Biochemist: Which surface of the target, the uncharacterized Methanocaldococcus jannaschii protein MJ0742, does this nanobody cover? Numbering is sequential along each chain.

Target: MKNEVFFGEGMKVVKEKYPDLYDIIVKLNDTVFTGKTLDYKTQKLIAIGIVASRCDEVAIEKQMKSAMKELGITKEEIADVLRVVLLTSGMPAFTKAMKILEKL

Starting nanobody: EVQLVESGGGLVQPGGSLRLSCAASGFTFSGGLMGWFRQAPGQEREFVAWIDWRRGTTYYSDSAKGRFTISRDNAKNTVYLQMNSLKPEDTGVYFCAKDHGFGAGGDPIYSWGQGTQVTVSS

Predicted complex (target, then binder):
């Protein structure tokens, strides 16, 4: 049964093979994503900008999909993030991320 | 270790209501998202609702909006899903989830409960 595909296959491997590291990563993630001032939606938009600047197509798609499906983030909000990526990370990062966004 | 225990599932007629509960332990509730996913036979697990533990902000899937209400009781470390106007397409296993954020490759890091069956049929 492949119903776990949306659960992040890479972190499943880390949990199975390196449980001590996994526990540390989970605690770090919980601390970071609590957000002292910025809400989770805002942190997600920042994360989209970061993965877009890295041109990581798989991460870009995963982050955009979950943002839209789970947090109600719109394509227009994501496009505003990508405008900043264009300025700060260049045209290739921008056009790649925009192409992925349009297919969603 | 995170532990999530769901309860409240059952058999209900179309148009009926159910209230699911998820008792959580094994981590400090300072923030983050908790919520519900569901899985019908032969389908992928799908998002239903999130609640931000500290802020109380809620997020719903299109299919849940207007019919389901997520809430929390911080004193009991419990998240609830009130499901009204149930339809046969709501049938499935409902899983409680804690969102720990995402890993380096953009993969989400969830903790899951064992699930509770909800069946909506005539």
């Amino acid at each position: 049964m492949k119903n776990e595909v949306f659960f992040g296959e890479g972190m499943k491997v880390v949990k199975e093979k390196y449980p001590d590291l996994y526990d540390i990563i989970v605690k770090l993630n919980d601390t970071v994503f609590t957000g002292k001032t910025l809400d989770y939606k805002t942190q997600k938009l920042i994360a989209i900008g970061i993965v877009a600047s890295r041109c990581d197509e798989v991460a870009i798609e995963k982050q955009m999909k979950s943002a839209m499906k789970e947090l109600g983030i719109t394509k227009e909000e994501i496009a505003d993030v990508l405008r900043v990526v264009l300025l700060t990370s260049g045209m290739p990062a921008f056009t790649k991320a925009m192409k992925i966004l349009e297919k969603l | 270790e995170v532990q999530l225990v769901e309860s409240g599932g059952g058999l209900v007629q179309p148009g009926g209501s159910l209230r699911l509960s998820c008792a959580a332990s094994g981590f400090t509730f300072s923030g983050g998202l908790m919520g519900w996913f569901r899985q019908a036979p032969g389908q992928e697990r799908e998002f239903v609702a999130w609640i931000d533990w500290r802020r109380g902000t809620t997020y719903y899937s299109d299919s849940a909006k207007g019919r389901f209400t997520i809430s929390r009781d911080n004193a009991k470390n419990t998240v609830y899903l009130q499901m009204n106007s149930l339809k046969p397409e709501d049938t499935g296993v409902y899983f409680c989830a804690k969102d720990h954020g995402f890993g380096a490759g953009g993969d989400p890091i969830y903790s899951w409960g064992q699930g509770t069956q909800v069946t909506v049929s005539s």

Structural biologist: A largely helical face, with aromatic side chains among charged and polar ones, plus an adjoining loop. All structures and binding outcomes here are in silico predictions, with designs judged by a model's score for the interface.

Biochemist: In the nanobody's CDR2, R55 hydrogen-bonds to the backbone of target T34, G35, T37 and L38 and rests against D39. What does R55L do?

Structural biologist: Predicted binding is about the same, so the starting design remains the template, our running best. Leucine keeps only the D39 contact, suggesting those hydrogen bonds are dispensable.

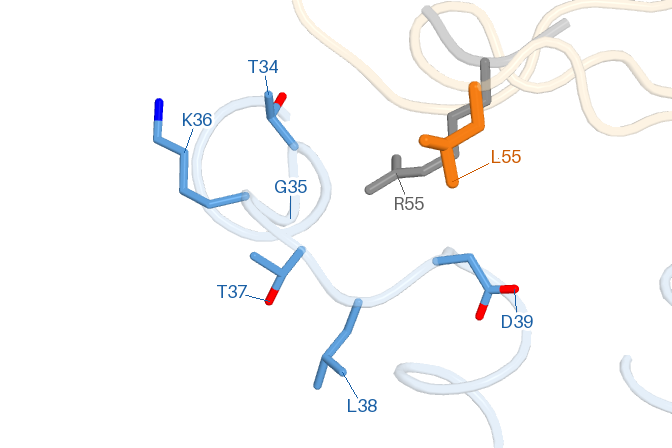
R55L beside target T34 through D39, with the old side chain gray, the new one orange and target residues blue. These views use one predicted model apiece and draw its polar contacts as dashes; the text goes by what most predictions agree on, which may be fewer bonds.

Biochemist: And G32F/G103L/G105D? G32 in CDR1 has no stable partner, while in CDR3, G103 grazes target N29 and G105 grazes A59 and K62.

Structural biologist: The variant ties with the template in silico. F32 meets target D30, and L103 meets M11 and forms a backbone hydrogen bond to Q63. D105 makes little contact and R55 loses some, so gains and costs may cancel.

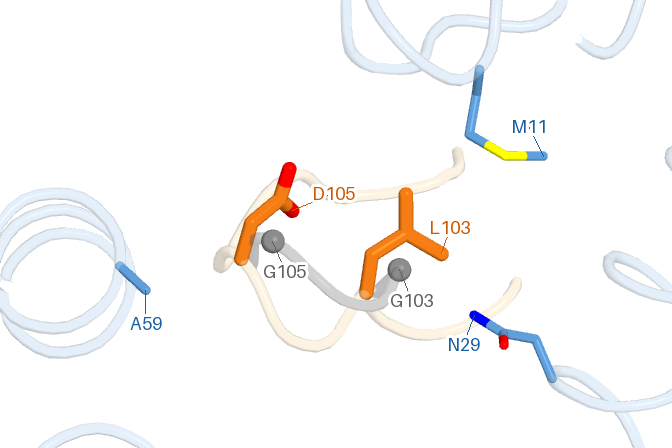
G103L and G105D with target M11, N29 and A59.

Biochemist: R55T/K98Y/H100V changes that loop-binding arginine and two CDR3 residues. K98 forms a salt bridge with target D30, and H100 lies against V26 and hydrogen-bonds to N29 and D30.

Structural biologist: It is predicted to bind far worse, and no reliable pose emerges. Since R55 was replaceable, I suspect the loss of D30's partners, though neither mutation is isolated.

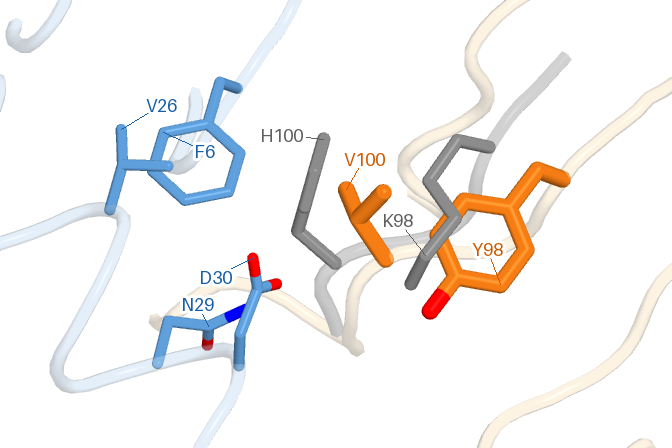
H100V and K98Y with target V26, N29 and D30.

Biochemist: What about R54L/R55Q/D107N? Both CDR2 arginines bond to the target's loop backbone, R54 at G35 and K36. D107 in CDR3 touches target G8 and pairs with K62.

Structural biologist: It underperforms in silico. The pose shifts, the arginines' bonds disappear, and N107 trades the salt bridge for a hydrogen bond to K62 while touching target E4 and F7. The polar losses may add up.

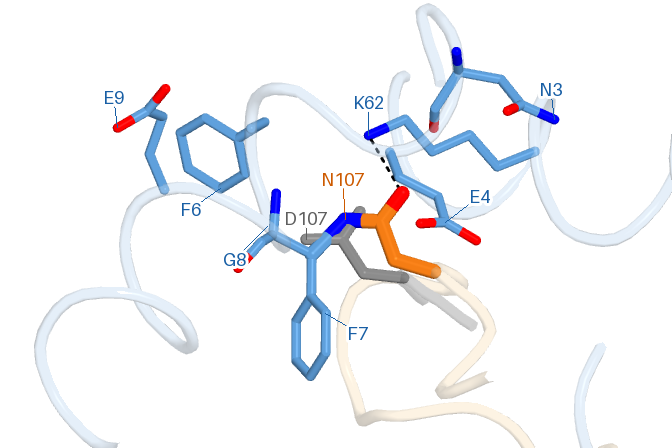
D107N with target E4, F7, G8 and K62.

Biochemist: D99M/H100R/F102K lies within CDR3. Besides H100's hold on target D30, D99 hydrogen-bonds to target Y40 near E70, and F102 packs against F33, A47 and Q63.

Structural biologist: That is far inferior by the score. There is no trustworthy pose to interpret, but added positive charges may be hard to accommodate near the target's aromatic patch.

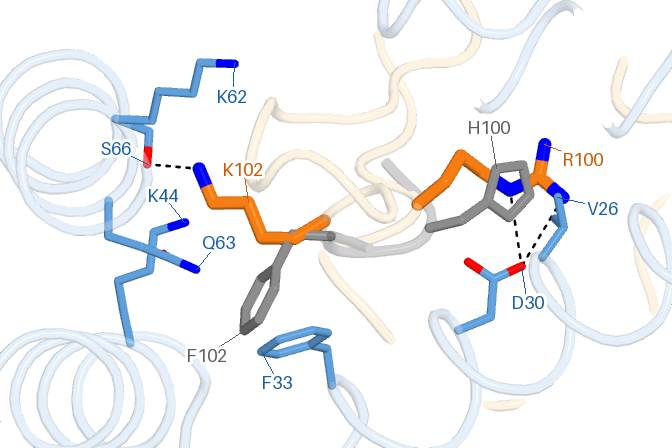
F102K and H100R with target D30, F33, K44 and Q63.

Biochemist: And G106E alone? This CDR3 glycine skims target A59, K62 and Q63.

Structural biologist: It is predicted to weaken binding greatly, leaving the placement uncertain. Glycine may allow a turn or close approach that glutamate cannot.

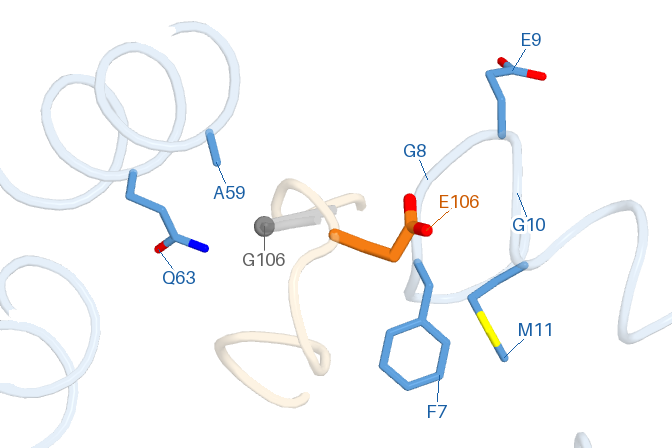
G106E with target F7 through M11, A59 and Q63.

Biochemist: How about G31V/G32F/D99N? G31 in CDR1 brushes target T34, G32 lacks a partner, and D99 bonds to target Y40 close to E70.

Structural biologist: This outperforms the template in silico and replaces it. V31 packs against target T34, F32 against D30 and T34, and N99 against Y40. Fuller CDR1 packing and relief of charge repulsion with E70 could both contribute.

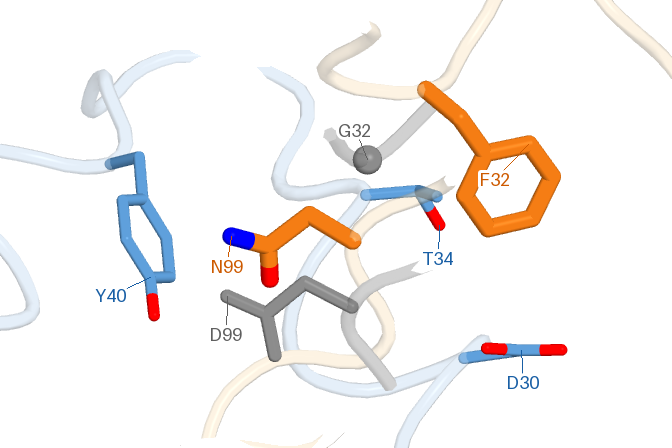
D99N and G32F with target D30, T34 and Y40.

Biochemist: From there, V31F/H100I/G101F? V31 sits on target T34, H100 bonds to N29 and D30, and G101 in CDR3 lightly touches N29, F33 and Y40.

Structural biologist: The variant underperforms by a wide margin in silico and has no dependable pose. Isoleucine cannot supply histidine's side-chain hydrogen bond, and the added rings may crowd the interface.

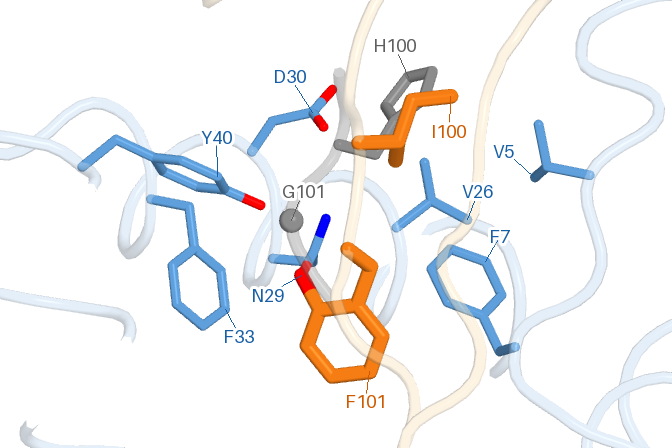
H100I and G101F with target N29, D30, F33 and Y40.

Biochemist: What of F29S/M34L/G103L? Neither F29 nor M34 in CDR1 has a steady contact, and G103 grazes target N29 and Q63.

Structural biologist: It is predicted to bind better, and all three mutations enter the template. L103 packs against target M11, S29 brushes T34, and L34 stays out of contact. The binder's F32 also exchanges target D30 for F33 and Y40. Hydrophobic packing plausibly helps, but no mutation can take sole credit.

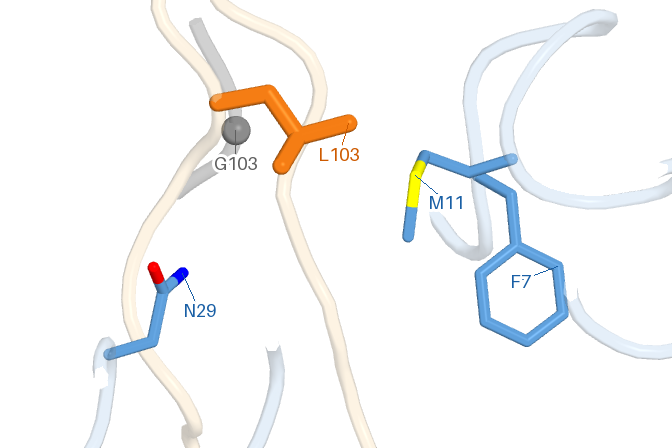
G103L with target F7, M11 and N29.

Biochemist: R55D reverses a charge. Here R55 bonds to the backbone of target T37 and L38 and leans on D39.

Structural biologist: The score hardly moves, and the template stays. D55 has no lasting contact, again suggesting this position contributes little.

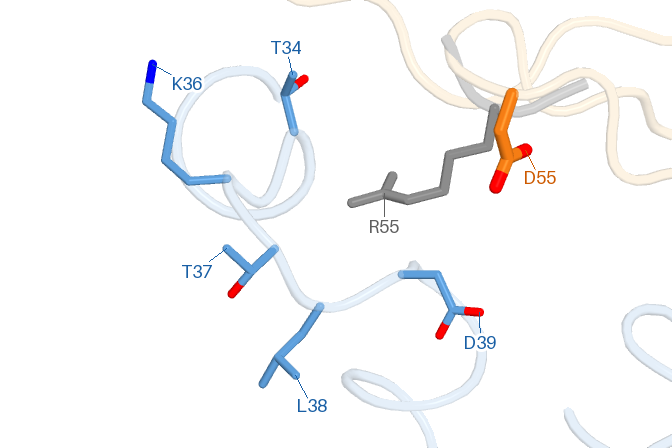
R55D with target T37, L38 and D39.

Biochemist: And P108M, where the CDR3 proline just reaches target F6 and F7?

Structural biologist: It comes out level in silico and is not kept. M108 packs against target S66, but contacts lost elsewhere, including D107's packing with target K62, may offset that.

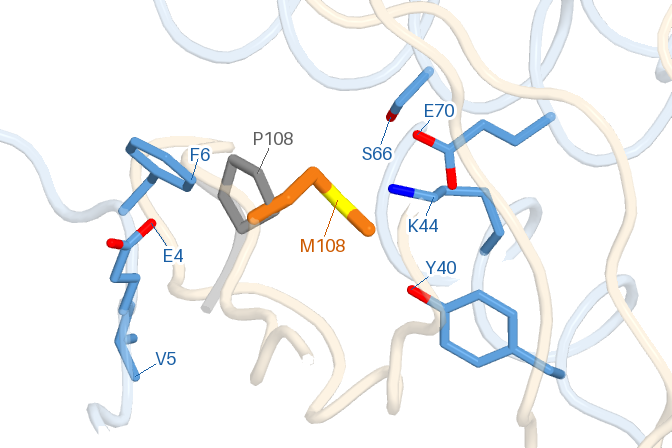
P108M with target F6 and S66.

Biochemist: Consider R54D/G101L/F102V. R54 bonds to target G35 and K36, G101 skims N29, F33 and Y40, and F102 nestles among F33, Y40, K44, A47 and Q63.

Structural biologist: Binding is predicted to weaken sharply. In a shifted pose, L101 takes over target F33, Y40 and K44, V102 keeps only Q63, and D54 disengages. The binder's F32 also loses packing, so bulk at 101 may displace its neighbours.

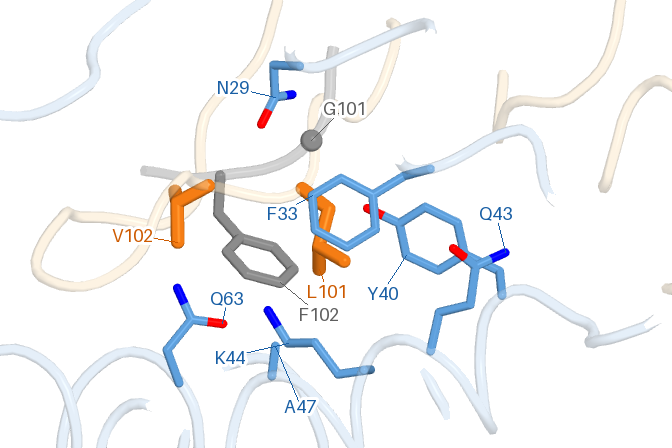
F102V and G101L with target F33, Y40, K44 and Q63.

Biochemist: What happens with V31G/F32G/R54N? V31 now only brushes target T34, F32 covers F33, T34 and Y40, and R54 holds the loop backbone.

Structural biologist: Predicted binding is essentially unchanged, so the template stands. G32 and N54 make scant contact, but G31 and R55 gain hydrogen bonds to target T34, and N99 to Y40, perhaps compensating.

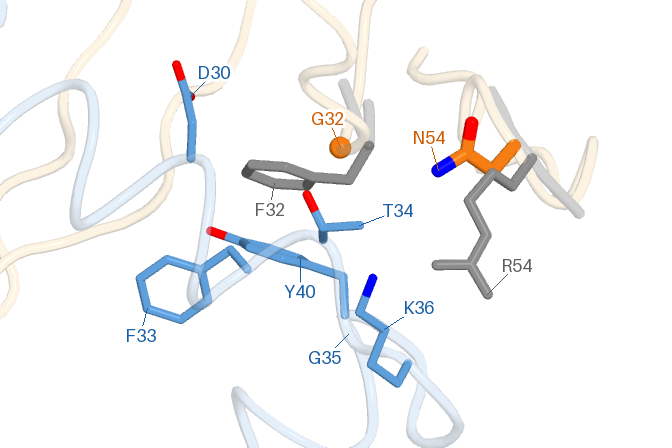
F32G and R54N with target F33 through K36 and Y40.

Biochemist: And R54S by itself, replacing the arginine that bonds to target G35 and K36?

Structural biologist: It matches the template by the score and is not carried forward. Serine finds no stable partner, so those bonds also appear optional.

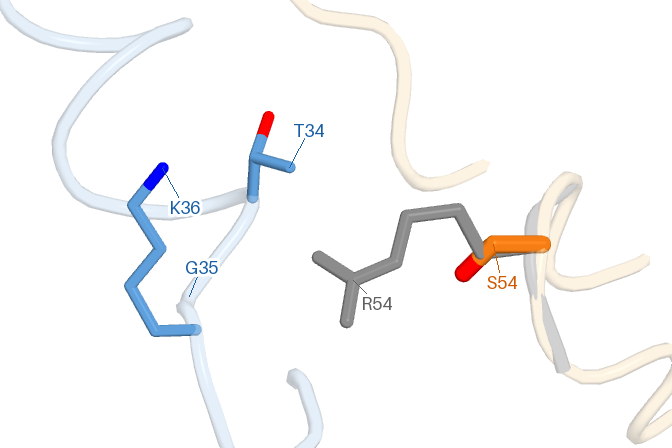
R54S with target T34, G35 and K36.

Biochemist: F102Q replaces the ring lying among target F33, Y40, K44, A47 and Q63. How does it fare?

Structural biologist: It is predicted to strengthen binding slightly and becomes the template. Q102 still packs against target Q63 and hydrogen-bonds to K44, S66 and the K62 backbone. Satisfying these polar groups may just outweigh the lost aromatic packing.

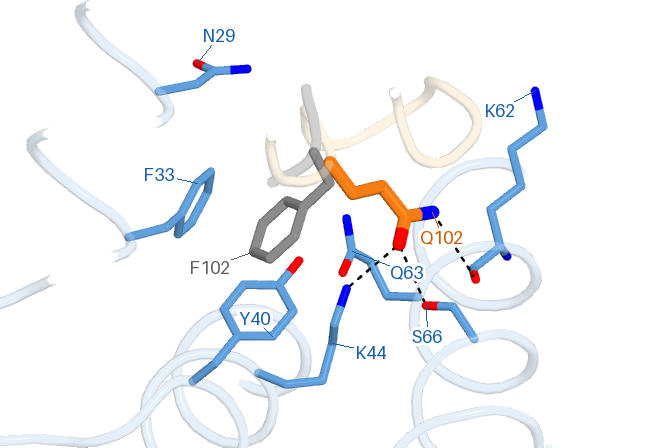
F102Q with target F33, K44, K62, Q63 and S66.

Biochemist: Then D52N/N99V/G105E? D52 in CDR2 grazes target D39, N99 grazes D30, Y40 and E70, and G105's backbone bonds to K62.

Structural biologist: By the score it is far inferior. Without a credible pose, contacts cannot say why. Aspartate at 105 appeared in a neutral variant, so I would not simply blame the charge.

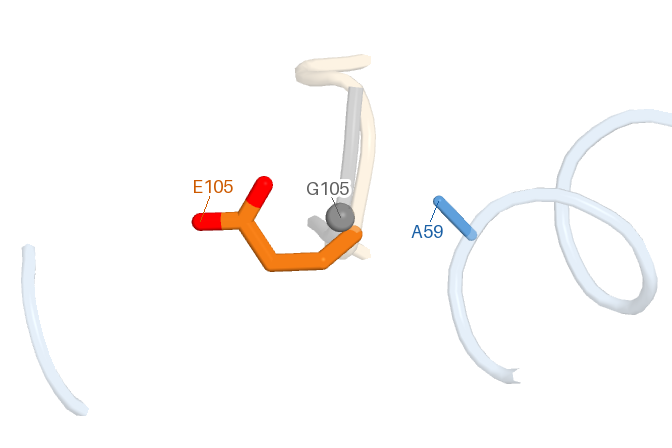
G105E with target A59.

Biochemist: What about F32S/G101W/Q102N? F32 covers target F33, T34 and Y40, G101 skims F33 and Y40, and Q102 bonds to K44, K62 and S66.

Structural biologist: It is predicted to bind much worse. W101 packs against target F33, Y40, K44 and A47, but S32 retains little contact and N102 touches F7 in place of glutamine's partners. Again, a large residue at 101 may push its neighbour aside.

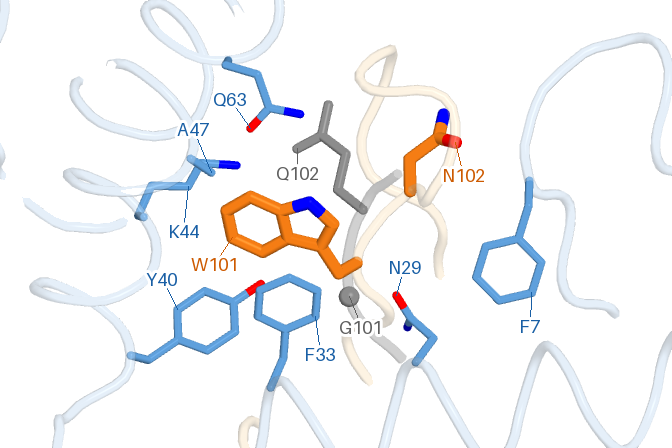
G101W and Q102N with target F7, F33, Y40, K44 and A47.

Biochemist: And L103N? The leucine rests on target M11, with its backbone bonded to Q63.

Structural biologist: That underperforms the template in silico. N103 still touches M11, but the Q63 bond goes, as does Q102's bond to target K62. A polar amide probably suits methionine less well and seats the loop less securely.

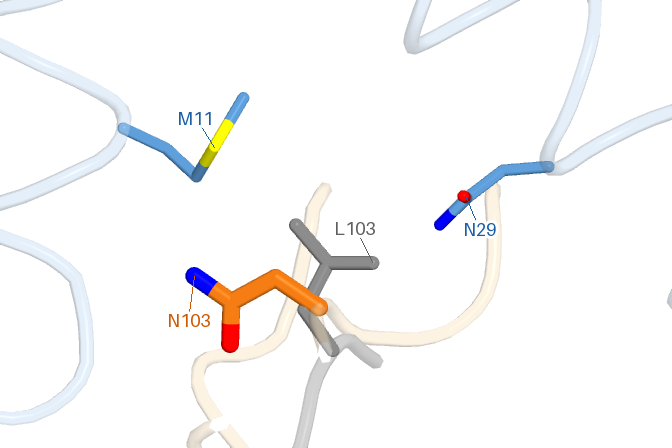
L103N with target M11 and N29.

Biochemist: How does F32G/R55L/Q102F do? F32 covers target F33, T34 and Y40, R55 contacts T37 and D39, and Q102 bonds to K44, K62 and S66.

Structural biologist: It underperforms heavily in silico. G32 only brushes target T34, L55 keeps D39, and F102 returns to F33 and A47, while the binder's W50 loses packing against target E70. Each mutation had little effect in other settings, so the losses may compound, though the contacts do not fully explain the size.

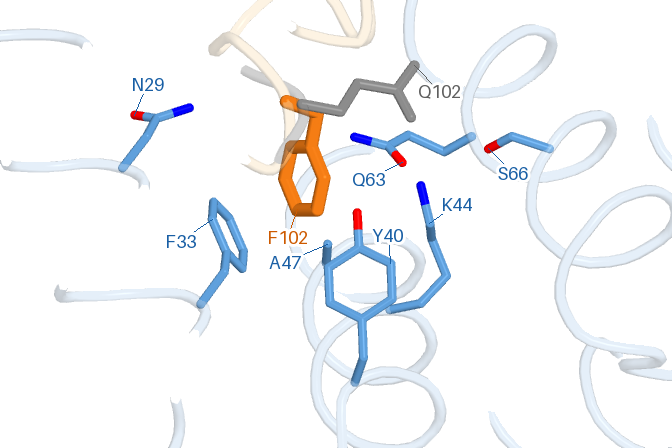
Q102F with target F33, K44, A47, Q63 and S66.

Biochemist: Which design is best overall?

Structural biologist: The template carrying F29S/G31V/G32F/M34L/D99N/F102Q/G103L. It is predicted to bind far better than the start, with a confidently modelled interface.

Its sequence: EVQLVESGGGLVQPGGSLRLSCAASGFTSSVFLLGWFRQAPGQEREFVAWIDWRRGTTYYSDSAKGRFTISRDNAKNTVYLQMNSLKPEDTGVYFCAKNHGQLAGGDPIYSWGQGTQVTVSS

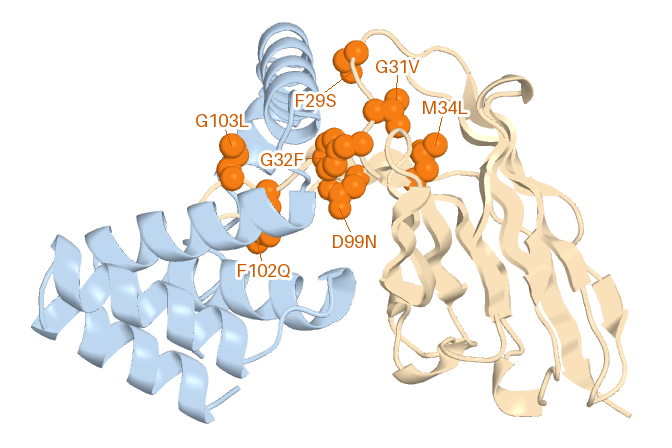
The whole final complex, with the target pale blue, the binder pale orange and side chains that differ from the start as orange spheres.

Biochemist: So what does this target want from a binder?

Structural biologist: The predictions favor a closely fitted CDR3. That means K98 and H100 as polar partners for target D30, glutamine at 102, narrowly over phenylalanine, to reach target K44 and S66, and hydrophobic leucine at 103 against target M11. Aromatic F32 over target F33 and Y40 and neutral N99 also look useful, although the evidence comes from combined mutations. The binder's F47, W50, Y59 and Y110 line target K69 through L71, but were never varied.

Binder positions 54 and 55 tolerate individual changes despite their hydrogen bonds. The predictions argue against glutamate in place of G106 and asparagine at 103, and every combination that replaced H100 or enlarged G101 fared far worse. They favor keeping glycine at 101 and 106, however little it seems to touch.